The target was bacterial phenylalanine--tRNA ligase: MTAPKDIFFPPLNREIGSRHPINQVKSELTELLTSFGFSVAEGPEVESEEYNFDKLNIPATHPAREMHDTFYVNNKTQVLRTHTSPVQVRTMLSSKPPIAVVSPGKVYRKDDDATHLPMFHQIEGLYVDENVNFAHLKDLIYKICHSLFGAEAQLRFRPSYFPFTEPSAEVDVLFGDKWLEILGCGVVNPKVLENCDIDSNQYSGLAFGLGIERIAMLKYEVKDIRDFYKSNLDFLRQFK

The starting binder was a nanobody, numbered sequentially along its chain: EVQLVESGGGLVQAGGSLRLSCVASGIKIELLNPAWYRQPPGNERDWVATIHIDDIEYADSVKGRFTVSRDNAKNTLYLQMNSLEPEDTATYYCWDRLLKIWGQGTLVTVSS

All structures and outcomes here came from computed predictions, not measurements.

## Variant 1

With I to K at position 51, I to T at position 53 and R to L at position 97, the binder was predicted to bind the target more avidly than the starting design.

In CDR2, K51 made no stable contact. T53 kept the backbone hydrogen bond to target D139 and the packing against Y142, and exchanged contact with K138 for another hydrogen bond to D139, as its hydroxyl allowed. In CDR3, L97 lay against target Y127 and H136 but lost the arginine's salt bridge to D129 and bonds to the E130 and N131 backbone.

The binder also shifted: its N33 and L98 reached target K143, while its L98 and L99 left target F38, Y127 and F36. No single substitution could be credited, and all three were carried forward.

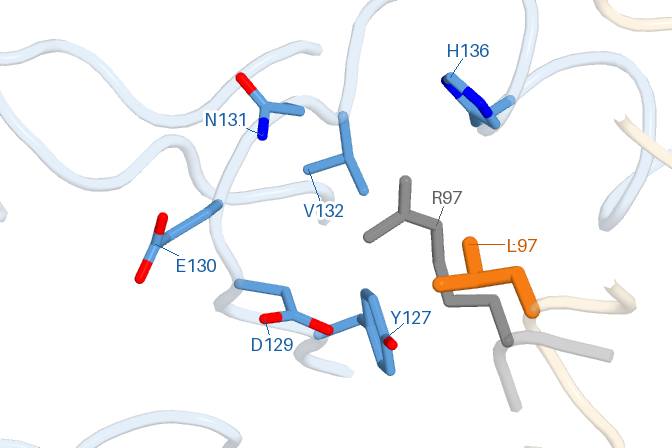
R to L at position 97, with the old side chain gray, the new one orange, and target residues including Y127, D129 and H136 blue. Here and below, any dashes link polar atoms that lie close in one sampled model; some don't hold up in repeat predictions, and the text doesn't count them.

## Variant 2

L to R at position 97 and L to F at position 98, when compared with the running best, produced tighter predicted binding.

R97 regained the salt bridge to target D129 and the backbone bonds to E130 and N131, which a leucine side chain cannot form. Where L98 had leaned on target K143, F98 settled against Y127, L140 and L206, a hydrophobic patch that plausibly suited an aromatic ring. Binder L99 also returned to target F36. Both substitutions were kept.

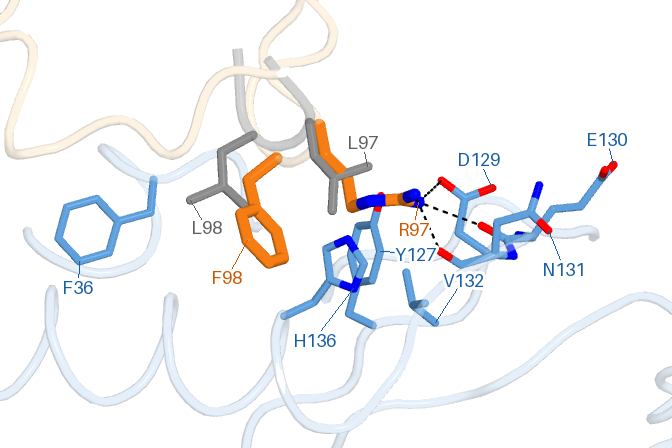
L to R at position 97 and L to F at position 98, near target F36, Y127 and D129.

## Variant 3

The mutant with R to K at position 97 and F to V at position 98 looked like a large step backward in the prediction.

It could not be placed reliably on the target. Lysine kept the charge but may have lacked arginine's spread of hydrogen-bond donors, and valine may have been too short to reach target Y127 and L140. Variant 2 remained the running best.

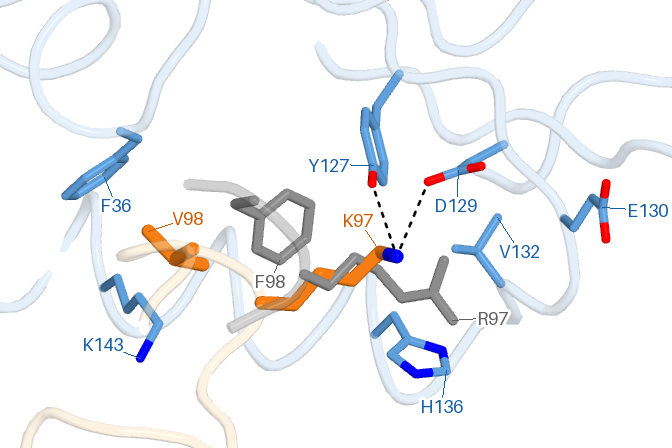
R to K at position 97 and F to V at position 98, near target Y127, D129 and H136.

## Variant 4

Of the running best and the variant with L to N at position 31 and D to P at position 54, the better predicted binder was the variant.

In CDR1, N31 kept the backbone hydrogen bond to target K143 and added contact with F36. P54 rested against target Y142, and the salt bridge to target K138 passed from binder D54 to D55. Binder E57 gained a hydrogen bond to target N133. Binder H52 and T53 each lost a hydrogen bond to target D139, though T53 gained one between their backbones. Proline may have steadied this arrangement of CDR2, but its effect was not isolated. Both substitutions were carried forward.

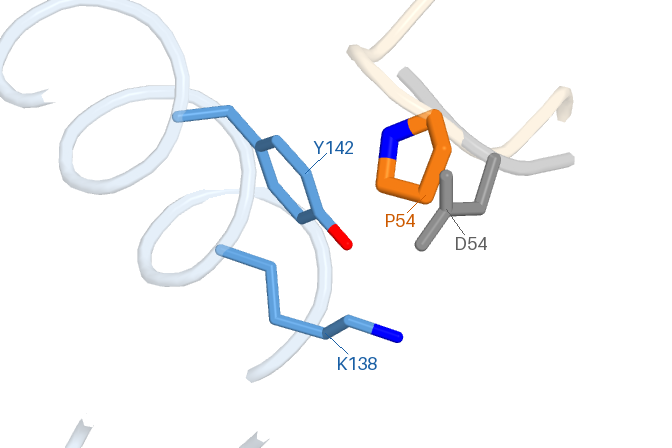
D to P at position 54, beside target K138 and Y142.

## Variant 5

In the mutant with P to V at position 54 and K to A at position 100, predicted binding was greatly diminished.

No dependable binding mode emerged. In the running best, K100 touched target P98, hydrogen-bonded to Y127 and paired with D129. Alanine could supply neither polar interaction, and valine lacked the proline ring that had met target Y142. Neither substitution was kept.

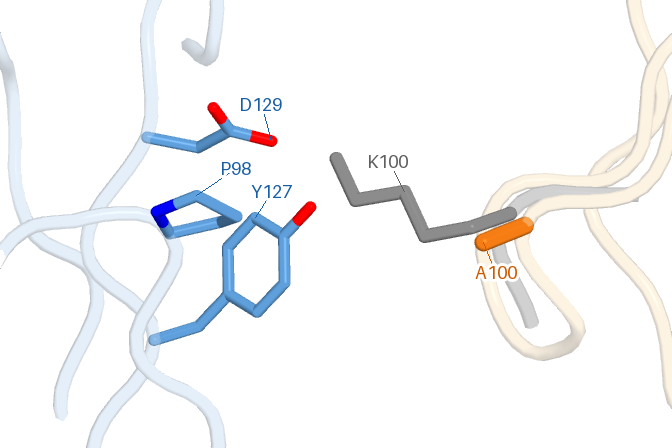
K to A at position 100, overlaid on the earlier pose beside target P98, Y127 and D129.

## Variant 6

With L to V at position 32, F to L at position 98 and L to I at position 99, the binder was expected to bind far less avidly.

Its placement was uncertain, and it was dropped. Binder L32 had only grazed the target, whereas F98 and L99 had covered target Y127, L140 and F36. All three replacements were hydrophobic, suggesting that side-chain shape mattered too.

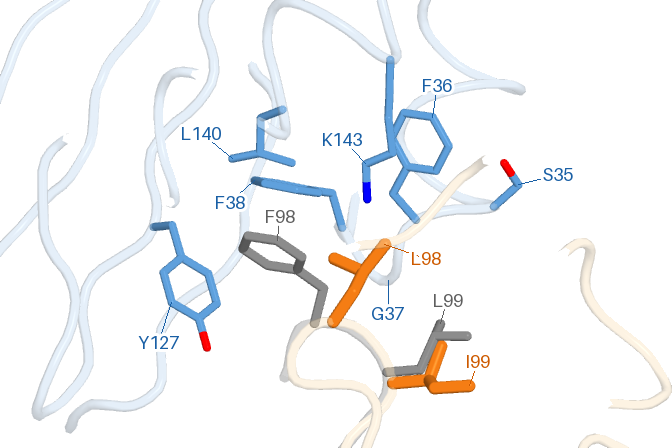
F to L at position 98 and L to I at position 99, overlaid on the earlier pose near target F36, Y127 and L140.

## Variant 7

N to Y at position 33, T to F at position 53 and P to V at position 54 produced much looser modelled binding than the running best.

Binder N33 and T53 had both hydrogen-bonded to target D139, with P54 against nearby Y142. Two bulky rings may have crowded that helix, though no trustworthy pose was available to show it. The variant was set aside.

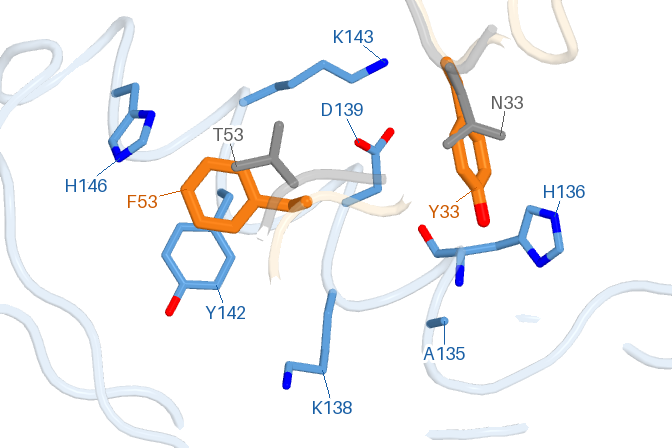
T to F at position 53 and N to Y at position 33, overlaid on the earlier pose near target D139 and Y142.

## Variant 8

The mutant with N to L at position 31, T to I at position 53 and F to L at position 98 looked like a major predicted setback.

It had no settled orientation and was discarded. The replaced residues had contacted target F36, D139 and Y127, among others. All three substitutions restored starting residues that had once formed an interface, so their fit probably depended on the surrounding sequence.

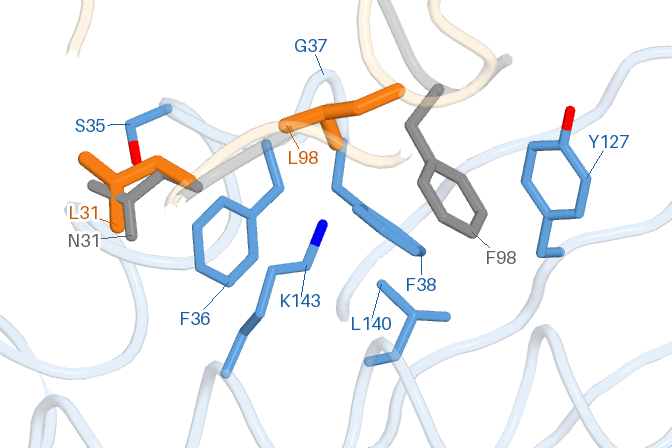
F to L at position 98 and N to L at position 31, overlaid on the earlier pose near target F36, Y127 and K143.

## Variant 9

Between the running best and the variant with L to M at position 32 and K to I at position 51, the better predicted binder was the running best, by far.

The variant could not be positioned with confidence and was not kept. Binder L32 and K51 had made only glancing contact around target D139, so the contacts did not explain this result.

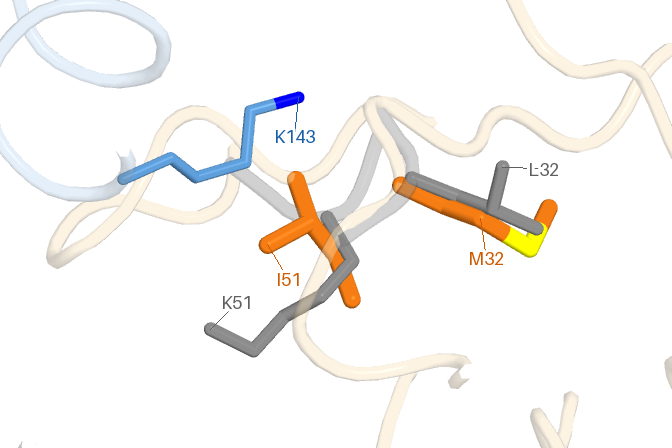
L to M at position 32 and K to I at position 51, overlaid on the earlier pose with target K143.

## Variant 10

For predicted binding, combining I to D at position 27, L to F at position 32 and F to P at position 98 was very harmful.

Binder I27 and L32 had scarcely met the target. Proline removed the ring that had lain against target Y127 and L140 and may have distorted CDR3, but the complex was too uncertain to tell. The running best stood.

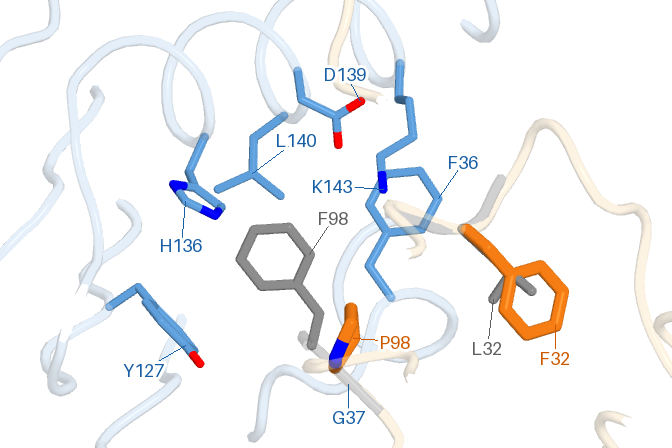
F to P at position 98 and L to F at position 32, overlaid on the earlier pose near target Y127, L140 and K143.

## Variant 11

In the mutant with N to V at position 33 and H to N at position 52, computed binding was sharply diminished.

No clear pose was found, and the pair was dropped. Valine could not reproduce the side-chain hydrogen bond to target D139, and asparagine probably covered target A135, H136 and D139 less well than the histidine ring had.

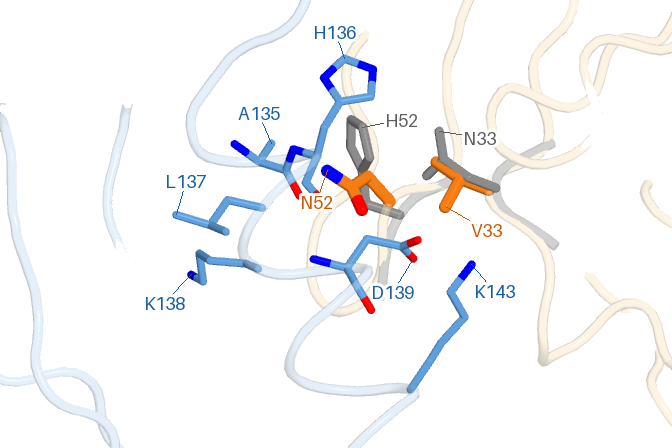
H to N at position 52 and N to V at position 33, overlaid on the earlier pose near target A135, H136 and D139.

## Variant 12

With T to F at position 53, P to A at position 54 and E to H at position 57, the binder was predicted to bind much less avidly.

Its binding mode was unresolved, and it was not retained. Added bulk, a freer backbone and a lost carboxylate may together have disturbed CDR2's contacts with target D139, Y142 and N133.

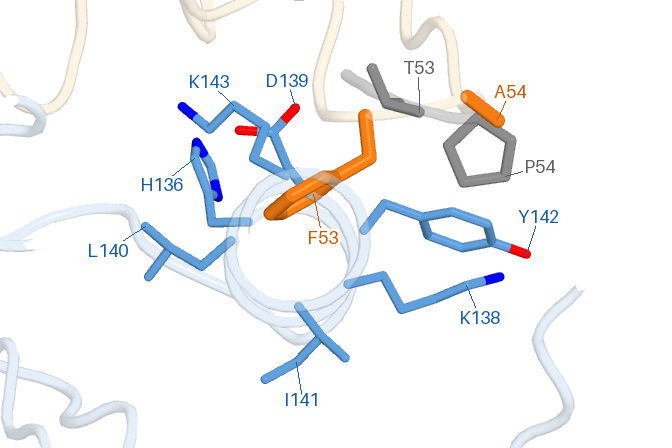
T to F at position 53 and P to A at position 54, overlaid on the earlier pose near target D139 and Y142.

## Variant 13

D to V at position 55 and L to G at position 99, compared with the running best, produced far looser predicted binding.

Valine removed the charge that had paired with target K138, and glycine removed the side chain that had met target F36. Either loss could have accounted for the lack of a reliable pose. Neither substitution went forward.

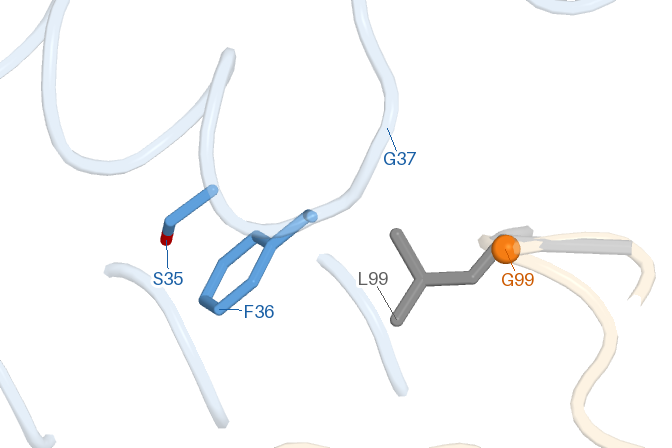
L to G at position 99, overlaid on the earlier pose beside target S35, F36 and G37.

## Variant 14

The mutant with N to K at position 33, D to E at position 55 and R to L at position 97 looked like a long step backward in the modelling.

It lacked a convincing placement and was rejected. L97 again forfeited the polar network around target D129, but variant 1 had improved with that leucine. The longer side chains at binder positions 33 and 55, previously partners of target D139 and K138, may therefore have contributed.

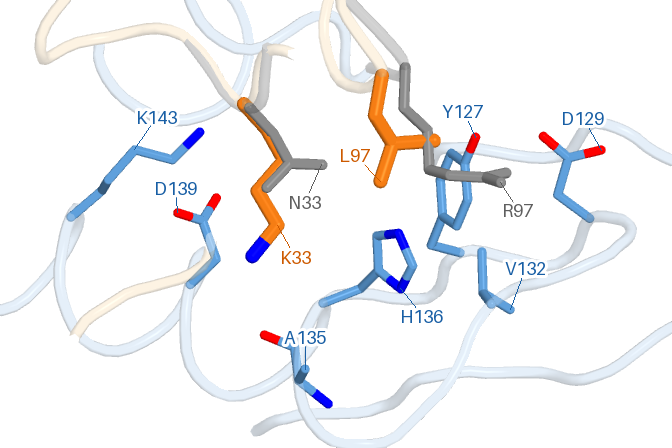
R to L at position 97 and N to K at position 33, overlaid on the earlier pose near target D129 and D139.

## Variant 15

Of the running best and the variant with E to Q at position 57 and F to V at position 98, the much better predicted binder was the running best.

The variant's pose was unreliable, and it was dropped. Glutamine could in principle still hydrogen-bond to target N133, so lost packing against target Y127 and L140 seemed the likelier cause, though V98 was never tested alone.

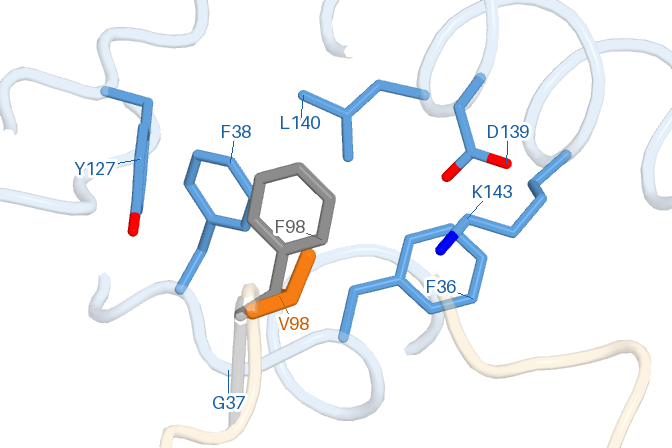
F to V at position 98, overlaid on the earlier pose near target F36, Y127 and L140.

## What the predictions favored

Variant 4 was the best overall, with a confidently modelled interface and far better predicted binding than the start. It carried N31, K51, T53, P54 and F98 as its changed residues.

Its sequence was: EVQLVESGGGLVQAGGSLRLSCVASGIKIENLNPAWYRQPPGNERDWVATKHTPDIEYADSVKGRFTVSRDNAKNTLYLQMNSLEPEDTATYYCWDRFLKIWGQGTLVTVSS

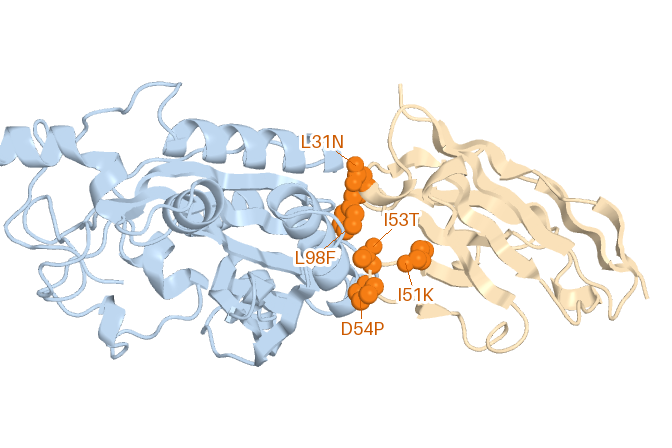
The final complex, with the target pale blue, the binder pale orange and side chains differing from the start as orange spheres.

In the binder's CDR3, the predictions favored positively charged R97 and K100 beside target D129, aromatic F98 against target Y127 and L140, and hydrophobic L99 on target F36. Along the target helix bearing D139 and Y142, they favored the binder's small polar N33 and T53 and the rings of H52 and P54. Acidic D55 and E57 served target K138 and N133, while binder N31 met target F36 and K143.

Because substitutions always came in groups, these preferences were inferences. The predictions disfavored combinations that put bulky residues at binder positions 33 or 53, shrank F98 or L99, replaced P54, or removed the charges facing target D129 and K138.